The binder covers a patch of a DUF1573 domain-containing protein from a Bacteroidia bacterium, made up of the exposed edge of a β-strand near the C-terminus and the loops around it. The binder is a 66-residue miniprotein that pairs a short strand with that edge and lays its second helix alongside.

Target sequence: MVYTLLVILTPGCEKDDNPSENTEFSGQLTEHSECKNLEFISVREETPDTLSCVKYSFNDDKLVLKHINAGFNCCPDSLYVNASLNGDTIVIEEYETSMLCDCNCLYDLDIELKGIEAQKYHIKFVEPYVTNQEKIFFDINLENNGEGKFCVIRKGYPWGY

Starting binder: MEKLLKFFKKHNINFASYEAFLEWVEAVRKKKYFSLADFDLSEEEQREIYEEIEEYFEKERKERRR

Modelled complex:
């Protein structure tokens, strides 16, 4: 019974407490639209081709993102994302596997992130065709607002030039 | 723009620049792009926002003609 004091003296610096027990951070592209032909979009289309937006919704330990008007080749074999967490910064890198056509198109991407805590984050998107344009980089506070939308301007086609 | 800005604050809608904000507003005014269906708004609230946007652009056009 006396040696319980020795247990107190064991250094507790070898492990940090994790508020989330069994869910590691991960992310994937769950679905995407076909190449959108915006010339024939009805008046009820939500977002003009001059804007790109990220709509997000947080529930439990999942953060669902929809990247509206993401730019890729007109004829990709597939689209995918690589999601990482660097400190409090969530980085979403967007990729295509092929560039079969001499044009670019707009797509809507549905992305699911798991292992998300109810805290503040920075969210950064890395897009393959965006240079010298507004970056999708914004802050969220999942303690207060589990939903939101962030929009940037997009000029010309193809994006990034 | 008081009602529209209040709507954006309530639904946590942000823009990287004033240019991006104006582009959204212009698209709404033309009713070519934009749906408030993603938001929990009554039809009356939606009409009030559309009316505020139209008043903004009508006022701006009159100021340009002076």

All structures and binding effects described here, however believable, are computed rather than measured. Each round adds substitutions to the baseline, the best design up to that point, and is judged against it. Substitutions always refer to the binder.

Round 1 is Asn14→Trp/Ser17→Tyr/Lys31→Phe. Asn14, in the binder's strand, makes backbone hydrogen bonds with target Lys149 and Cys151; Ser17, in the following loop, hydrogen-bonds to target Glu134; and Lys31 has no stable contact. The variant is predicted to bind far worse, and no reliable complex emerges. Large rings may crowd the paired strands or displace the serine's hydrogen bond.

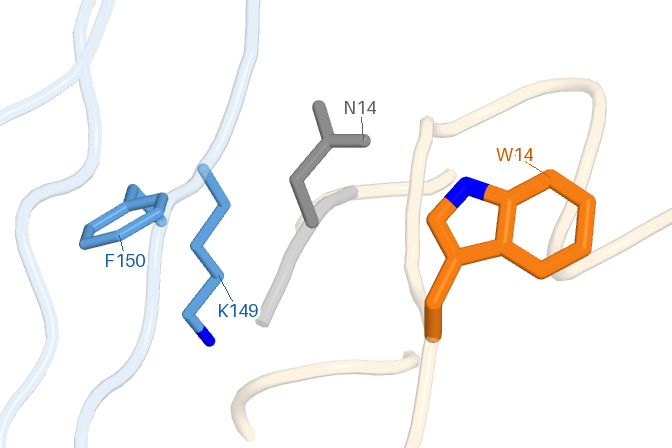
Asn14→Trp overlaid on the baseline pose near target Lys149 and Phe150, with the old side chain gray, the new one orange and target residues blue. In every panel, a dashed line is a polar contact in that particular model; some don't hold up in repeat predictions, and the text doesn't count them.

Round 2 tries Ser17→His/Glu19→Lys/Ser35→Asp. Ser17 bonds to target Glu134, Glu19 in the second helix rests on target Ile153 and forms a salt bridge with Lys155, and Ser35 grazes target Glu46. Computed binding goes down sharply, leaving the binder's placement uncertain. Both charge changes put like charges near each other, which may compound the loss of the serine.

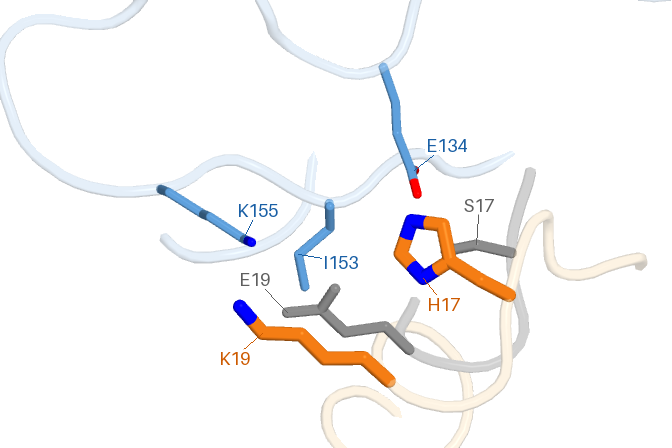
Ser17→His/Glu19→Lys overlaid on the baseline pose beside target Glu134, Ile153 and Lys155.

Round 3 makes Trp24→Tyr/Phe34→Ile. Trp24, in the second helix, lies against target Leu51, while Phe34, in a loop, brushes target Arg44, Glu45 and Glu46. The pair is predicted to boost binding and enters the baseline. Tyr24 keeps Leu51, adds contact with target Lys149 and Cys151, and hydrogen-bonds to Lys149; Ile34 only skims Glu46. Binder Asn12 loses its contacts with target Tyr56 and Gly148. The likely gain is a ring that spans two segments of the target and carries a hydroxyl, although the substitutions are not tested separately.

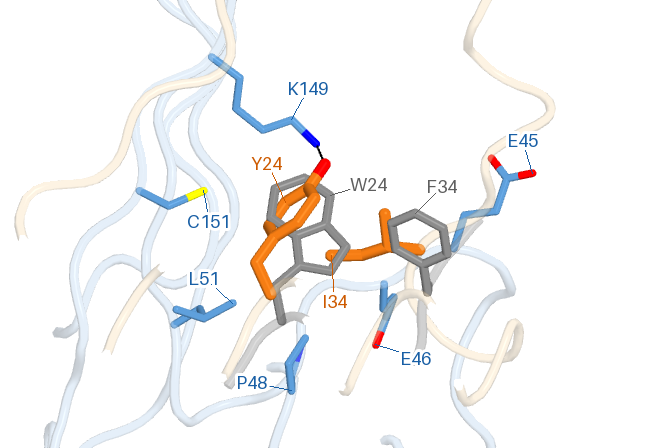
Trp24→Tyr/Phe34→Ile with target Glu45, Glu46, Pro48, Leu51, Lys149 and Cys151.

Round 4 brings Glu19→Arg/Tyr24→Arg/Ile34→Met, altering the salt bridge to target Lys155, the new tyrosine contacts and the light touch on target Glu46. This is computed to be strongly unfavorable, with no dependable binding mode. Each arginine would sit near a target lysine, so repulsion and the missing ring are both plausible causes.

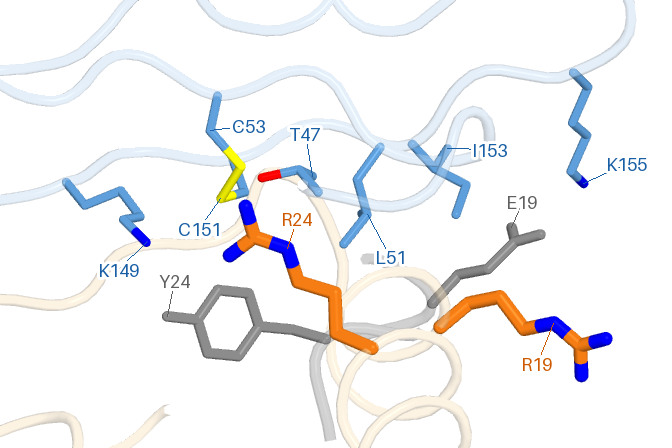
Tyr24→Arg/Glu19→Arg overlaid on the baseline pose, with target residues including Leu51, Lys149 and Lys155.

Round 5 changes two residues in the second helix, Ala20→Phe/Glu23→Asp. Ala20 sits against target Val152 and Ile153. Glu23 hydrogen-bonds to target Thr50 and lies along Thr50, Leu51 and Ile153. The change is predicted to be very harmful, and the complex cannot be modelled with confidence. Phenylalanine probably overfills the space where the helix meets the target, while aspartate has less reach than glutamate and favors a helix less.

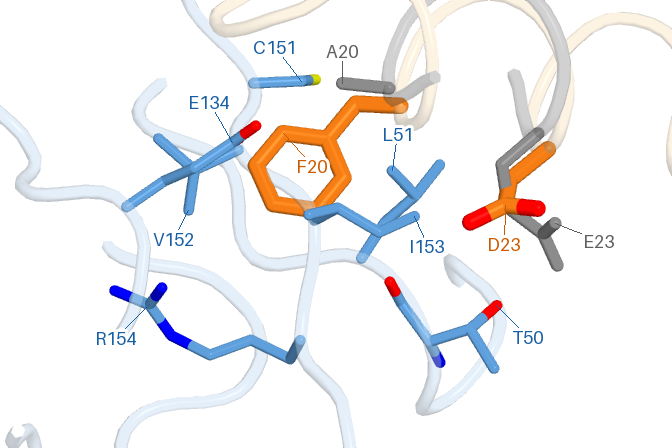
Ala20→Phe/Glu23→Asp overlaid on the baseline pose, with target residues including Thr50, Leu51, Val152 and Ile153.

In round 6, Asn14→Tyr/Ala20→Ile replaces the residue paired with target Lys149 and Cys151 and the alanine facing Val152 and Ile153. These substitutions are predicted to diminish binding greatly. No convincing pose remains. Both add bulk where the two chains approach closely, and either could hold them apart.

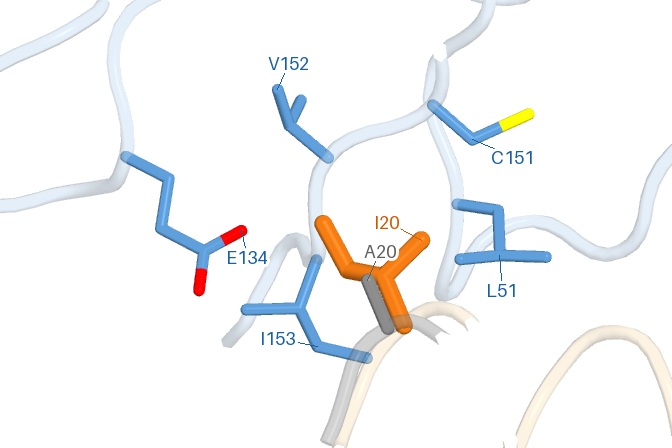
Ala20→Ile overlaid on the baseline pose among target Leu51, Glu134, Cys151, Val152 and Ile153.

Round 7 is Ala16→Ser/Glu23→Pro/Asp38→Asn. Ala16, just past the binder's strand, nestles against target Glu134, Phe150 and Val152 and makes a backbone hydrogen bond with Cys151. Glu23 holds target Thr50, Leu51 and Ile153, and Asp38 lies near the like-charged target Glu45. Computed binding drops a long way. Ser16 keeps the backbone bond and hydrogen-bonds to Glu134, which Ser17 no longer does. Pro23 retains only Leu51, and Asn38 has no lasting contact. Proline is the chief suspect, since it removes the Thr50 bond and tends to distort a helix.

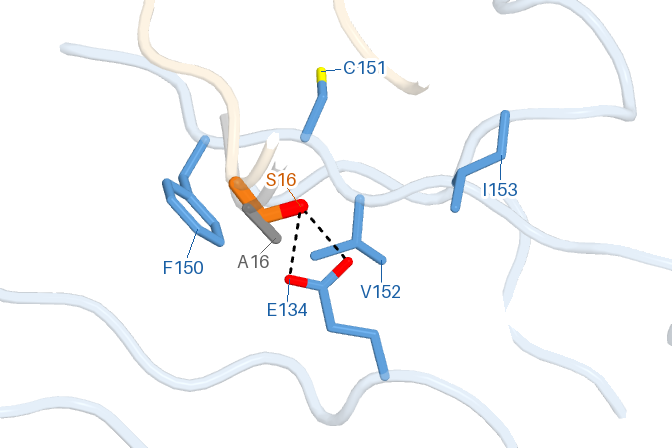
Ala16→Ser with target Glu134 and Phe150 through Ile153.

Round 8 introduces Phe15→Trp/Glu23→Trp, where Phe15 in the strand rests on target Cys151 and Glu23 bonds to target Thr50. The design is predicted to bind much worse and finds no settled position. The large indoles may not fit, and tryptophan cannot accept a hydrogen bond as a carboxylate does.

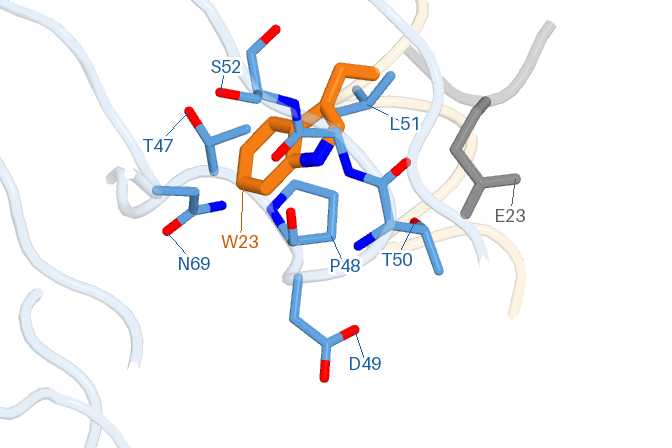
Glu23→Trp overlaid on the baseline pose, with target residues including Pro48, Thr50 and Leu51.

Round 9 tests Ala16→His/Tyr24→Phe, at the alanine enclosed by target Glu134, Phe150 and Val152 and the tyrosine bonded to target Lys149. The combination is computed to be highly unfavorable, and the pose is unreliable. Phenylalanine lacks the hydroxyl, but histidine may also crowd its site, so the hydroxyl's worth cannot be read from this result.

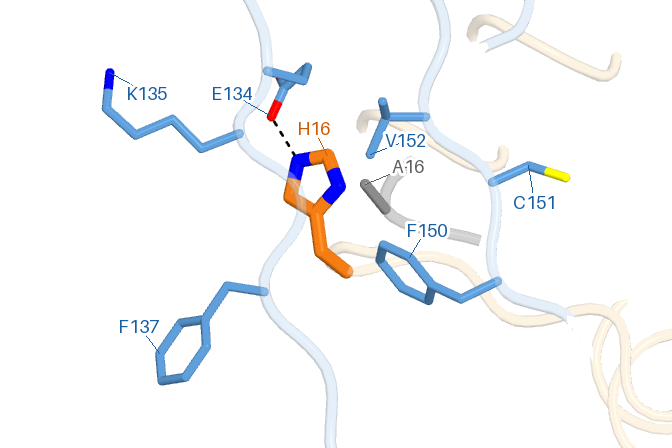
Ala16→His with target residues including Glu134, Phe150 and Val152.

Round 10 combines Phe15→Val/Ala16→Met/Ala20→Ile, three residues that together cover target Phe150 through Ile153. Computed binding falls steeply, and the binder takes a different pose. Val15 loses steady contact, Met16 grazes target Glu134 and Phe137, and Ile20 grazes Glu134. The backbone bond from position 16 to target Cys151 is gone, suggesting that enlarging both alanines pushes the binder off the strand edge.

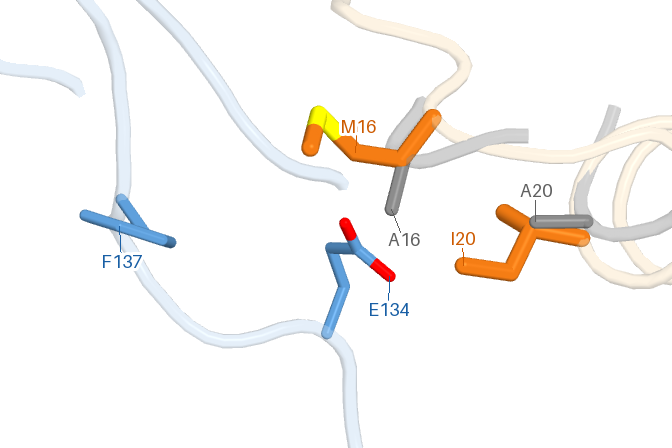
Ala16→Met/Ala20→Ile near target Glu134 and Phe137, with the old binder overlaid on the new pose.

Round 11 makes His11→Asn/Asn14→Gln/Lys30→Asp. His11, in the first helix, and Lys30, in a loop, have no stable contacts, while Asn14 pairs through its backbone with target Lys149 and Cys151. The set is predicted to be helpful and is carried forward. Gln14 preserves the pairing, lies on target Phe150 and hydrogen-bonds to the backbone of target Asp139. Asn11 brushes target Glu147 and Gly148, Asp30 stays clear, and binder Glu19 comes near the like-charged target Glu134. Glutamine's extra methylene probably provides reach without the bulk of a ring, though the other two changes may contribute.

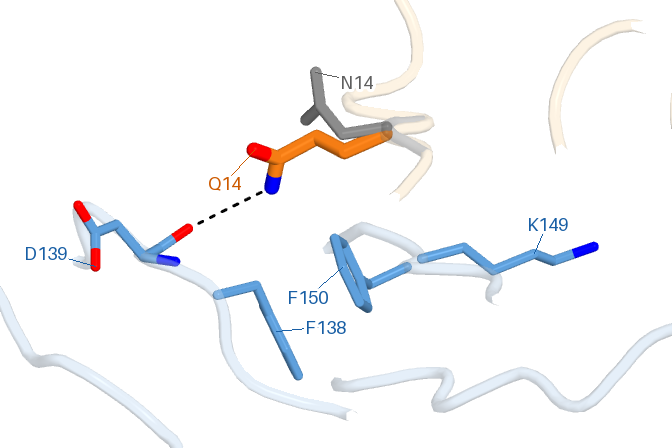
Asn14→Gln with target Phe138, Asp139, Lys149 and Phe150.

Round 12 is Ala37→Ser/Phe39→Tyr, at two loop residues that make no steady contact with the target. Computed binding goes up, and both join the baseline. Ser37 remains out of contact and Tyr39 just reaches target Lys149, so the contacts do little to explain the gain.

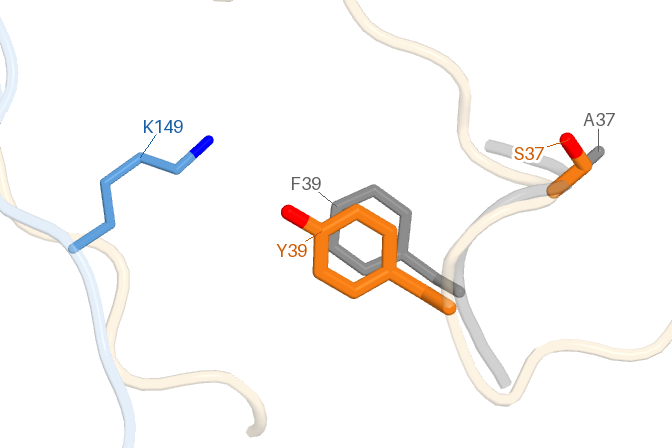
Phe39→Tyr/Ala37→Ser with target Lys149.

Round 13 tries Asn11→Leu/Ala20→Gly. Asn11 skims target Glu147 and Gly148, and Ala20 sits on target Val152 and Ile153. This is predicted to diminish binding severely. Leu11 has no stable contact, Gly20 only grazes target Leu51 and Ile153, and binder Ala16 loses Val152, even as Asn12 regains target Tyr56 and Gly148. Glycine probably leaves a gap and loosens the helix. Taken with the larger residues tried here, this suggests a space that fits a methyl group closely.

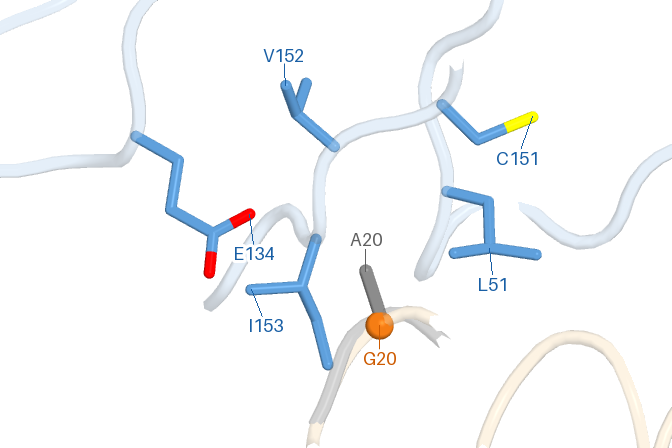
Ala20→Gly with target Leu51, Glu134, Cys151, Val152 and Ile153.

Round 14 applies Ala16→Gly/Asp38→Glu/Arg66→Gln. Of these, only Ala16 is in steady contact, touching target Glu134, Phe150 and Val152 and bonding to Cys151. The changes are predicted to be harmless but bring no clear gain, so the baseline stands. Gly16 gives up the side-chain contacts and keeps the backbone bond, Glu38 approaches the like-charged target Glu46, and Gln66 touches nothing consistently. Position 16 seems to depend more on staying small and paired than on its methyl group.

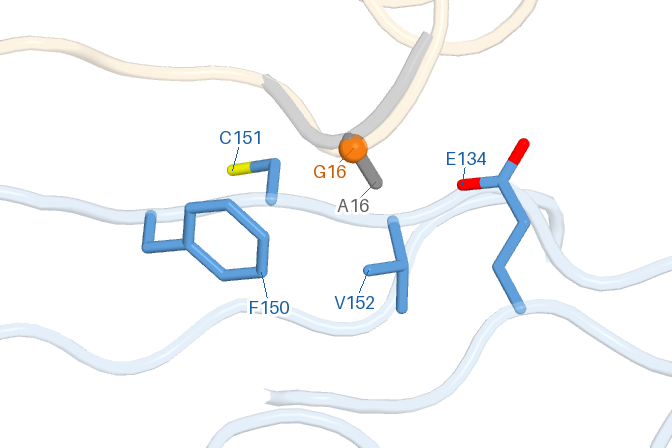
Ala16→Gly with target Glu134, Phe150, Cys151 and Val152.

Round 15 is Tyr24→Trp/Ala27→Tyr. Tyr24 spans target Leu51, Lys149 and Cys151, and Ala27, further along the helix, rests on target Pro48. The variant is predicted to bind worse. Trp24 keeps only Leu51. Tyr27 covers target Glu45 through Pro48 and hydrogen-bonds to the Glu45 backbone, but binder Tyr33 loses its contacts with Glu45, Thr47 and Pro48. The new tyrosine appears merely to take over surface that was already covered, while the Lys149 hydrogen bond disappears.

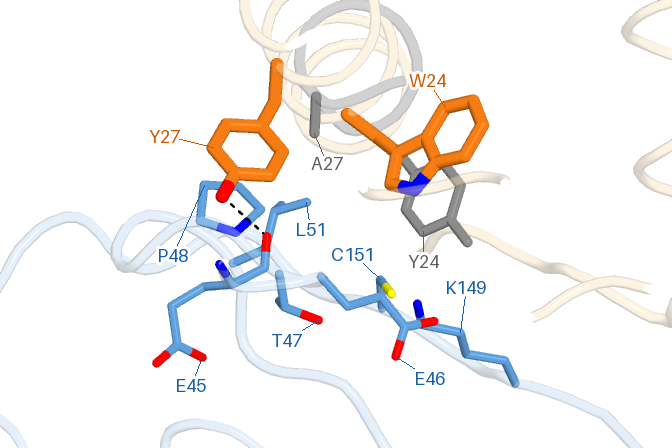
Ala27→Tyr/Tyr24→Trp with target Glu45 through Pro48, Leu51, Lys149 and Cys151.

Round 16 makes Ser17→Pro/Glu23→Asp/Tyr33→Trp. Ser17 and Glu23 hydrogen-bond to target Glu134 and Thr50 respectively, and Tyr33 lies across the target loop from Glu45 to Pro48. They are predicted to be very harmful together, and no trustworthy complex forms. Proline has no hydroxyl and aspartate may fall short of Thr50, so the effect of tryptophan itself stays unknown.

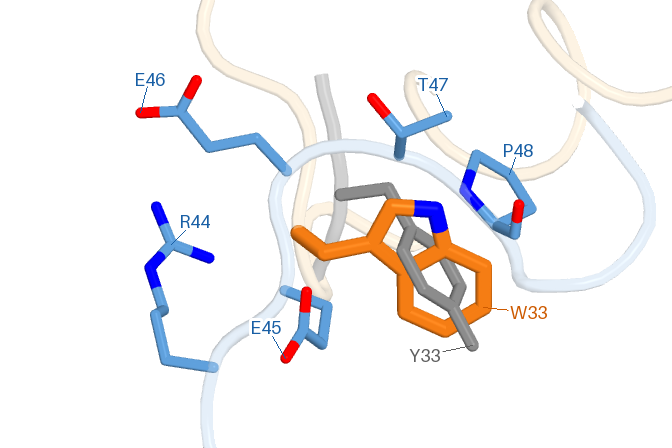
Tyr33→Trp with target Arg44 through Pro48.

Round 17 brings Asn11→Arg/Ala16→Asp/Tyr39→Ala. Asn11 lightly touches target Glu147 and Gly148, Ala16 sits beside target Glu134, Phe150 and Val152, and Tyr39 grazes target Lys149. Computed binding goes down markedly. Arg11 keeps the same faint contacts and Ala39 has none. Asp16 holds the bond to target Cys151 and adds one to the Ile153 backbone, but places its charge next to Glu134. Binder Gln14 and Ser17 lose their hydrogen bonds to target Asp139 and Glu134. A larger, acidic residue in this tight spot probably unsettles its neighbors.

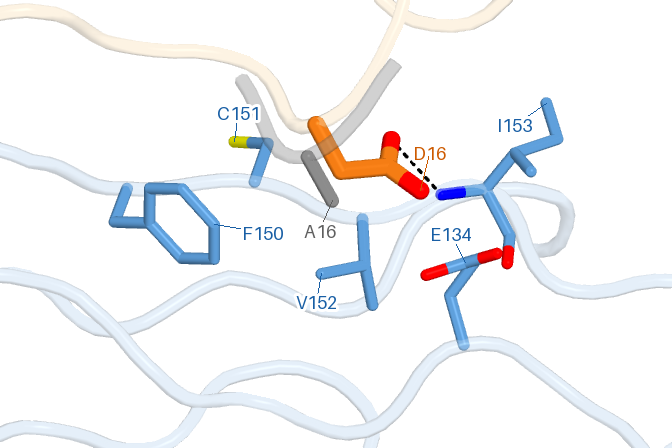
Ala16→Asp with target Glu134 and Phe150 through Ile153.

Round 18 tests Gln14→Asn/Ala20→Val, at the glutamine that reaches target Asp139 and Phe150 and the alanine against target Val152 and Ile153. The design is predicted to bind far worse, with no secure pose. Earlier baselines dock with Asn14, so valine is the likelier cause: even a small branched side chain seems too much at position 20.

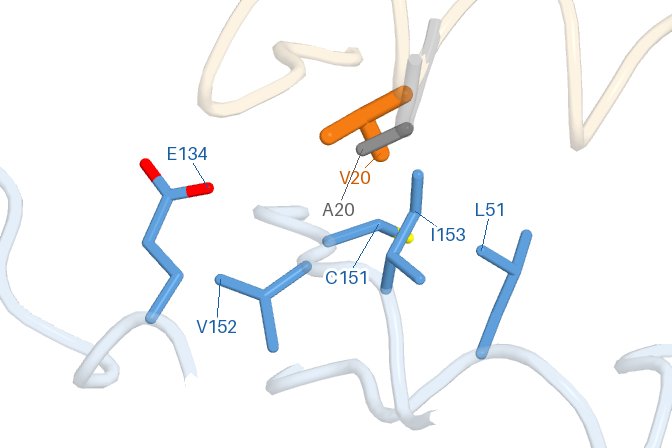
Ala20→Val with target Leu51, Glu134, Cys151, Val152 and Ile153.

Round 19 is Ile13→Tyr/Glu23→Asn/Ile34→Tyr. Ile13 in the strand brushes target Lys149, Glu23 bonds to target Thr50 and lies on Leu51 and Ile153, and Ile34 skims target Glu46. The result is computed to be strongly unfavorable. Tyr13 now rests on Lys149 and Tyr34 on Glu46, and Asn23 keeps the Thr50 hydrogen bond. Binder Tyr24, however, loses its hold on Lys149 and Cys151. Tyr13 may be competing for the lysine, or the shorter Asn23 may seat the helix differently.

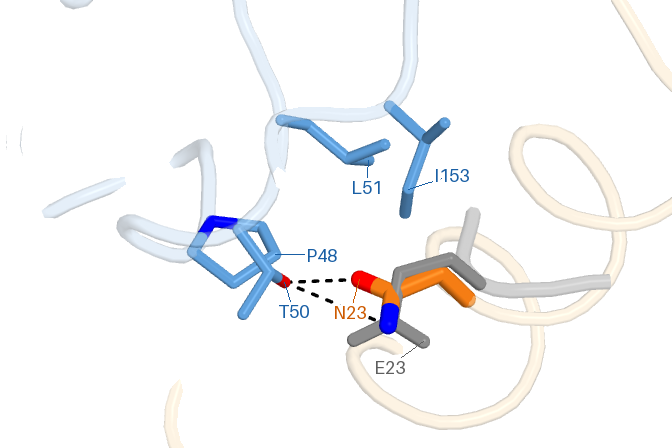
Glu23→Asn with target Pro48, Thr50, Leu51 and Ile153.

The best design overall is the one from round 12, carrying His11→Asn/Asn14→Gln/Trp24→Tyr/Lys30→Asp/Phe34→Ile/Ala37→Ser/Phe39→Tyr. It is predicted to bind far better than the starting binder, and its interface is modelled with confidence.

Final binder: MEKLLKFFKKNNIQFASYEAFLEYVEAVRDKKYISLSDYDLSEEEQREIYEEIEEYFEKERKERRR

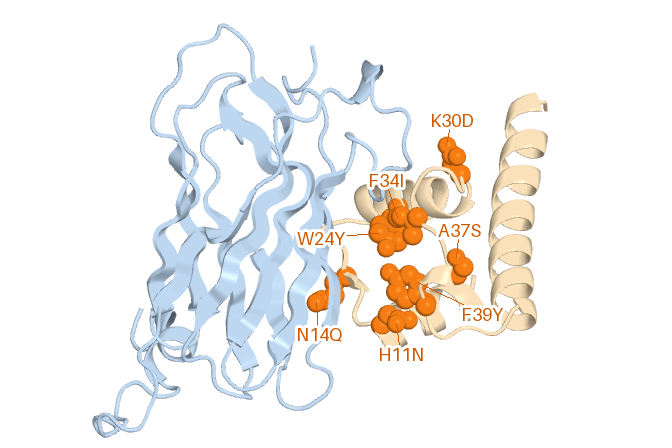
The whole final complex, with the target pale blue, the binder pale orange and side chains that differ from the start shown as orange spheres.

For this target, the predictions favor a binder whose Asn12, Gln14 and Ala16 pair through the backbone with target Lys149 and Cys151, with Phe15 resting on Cys151. Position 14 does best with a slender amide long enough to reach target Asp139. Position 16 wants alanine or glycine, and position 17 a small hydroxyl for target Glu134. In the helix, the predictions favor alanine at 20 against target Val152 and Ile153, glutamate at 23 for target Thr50, and tyrosine at 24 to link target Leu51 with Lys149 and Cys151. Ala27 leaves room for Tyr33 to cover the target loop from Glu45 to Pro48.

They disfavor rings at 14, anything larger than alanine at 16, positive charge at 19, and every replacement tried at 17, 20 and 23. Each of these is seen only alongside other substitutions, so the repeated patterns at 16, 20 and 23 deserve the most weight. Above all, they argue against added bulk that disturbs the strand pairing or displaces contacts the binder already makes.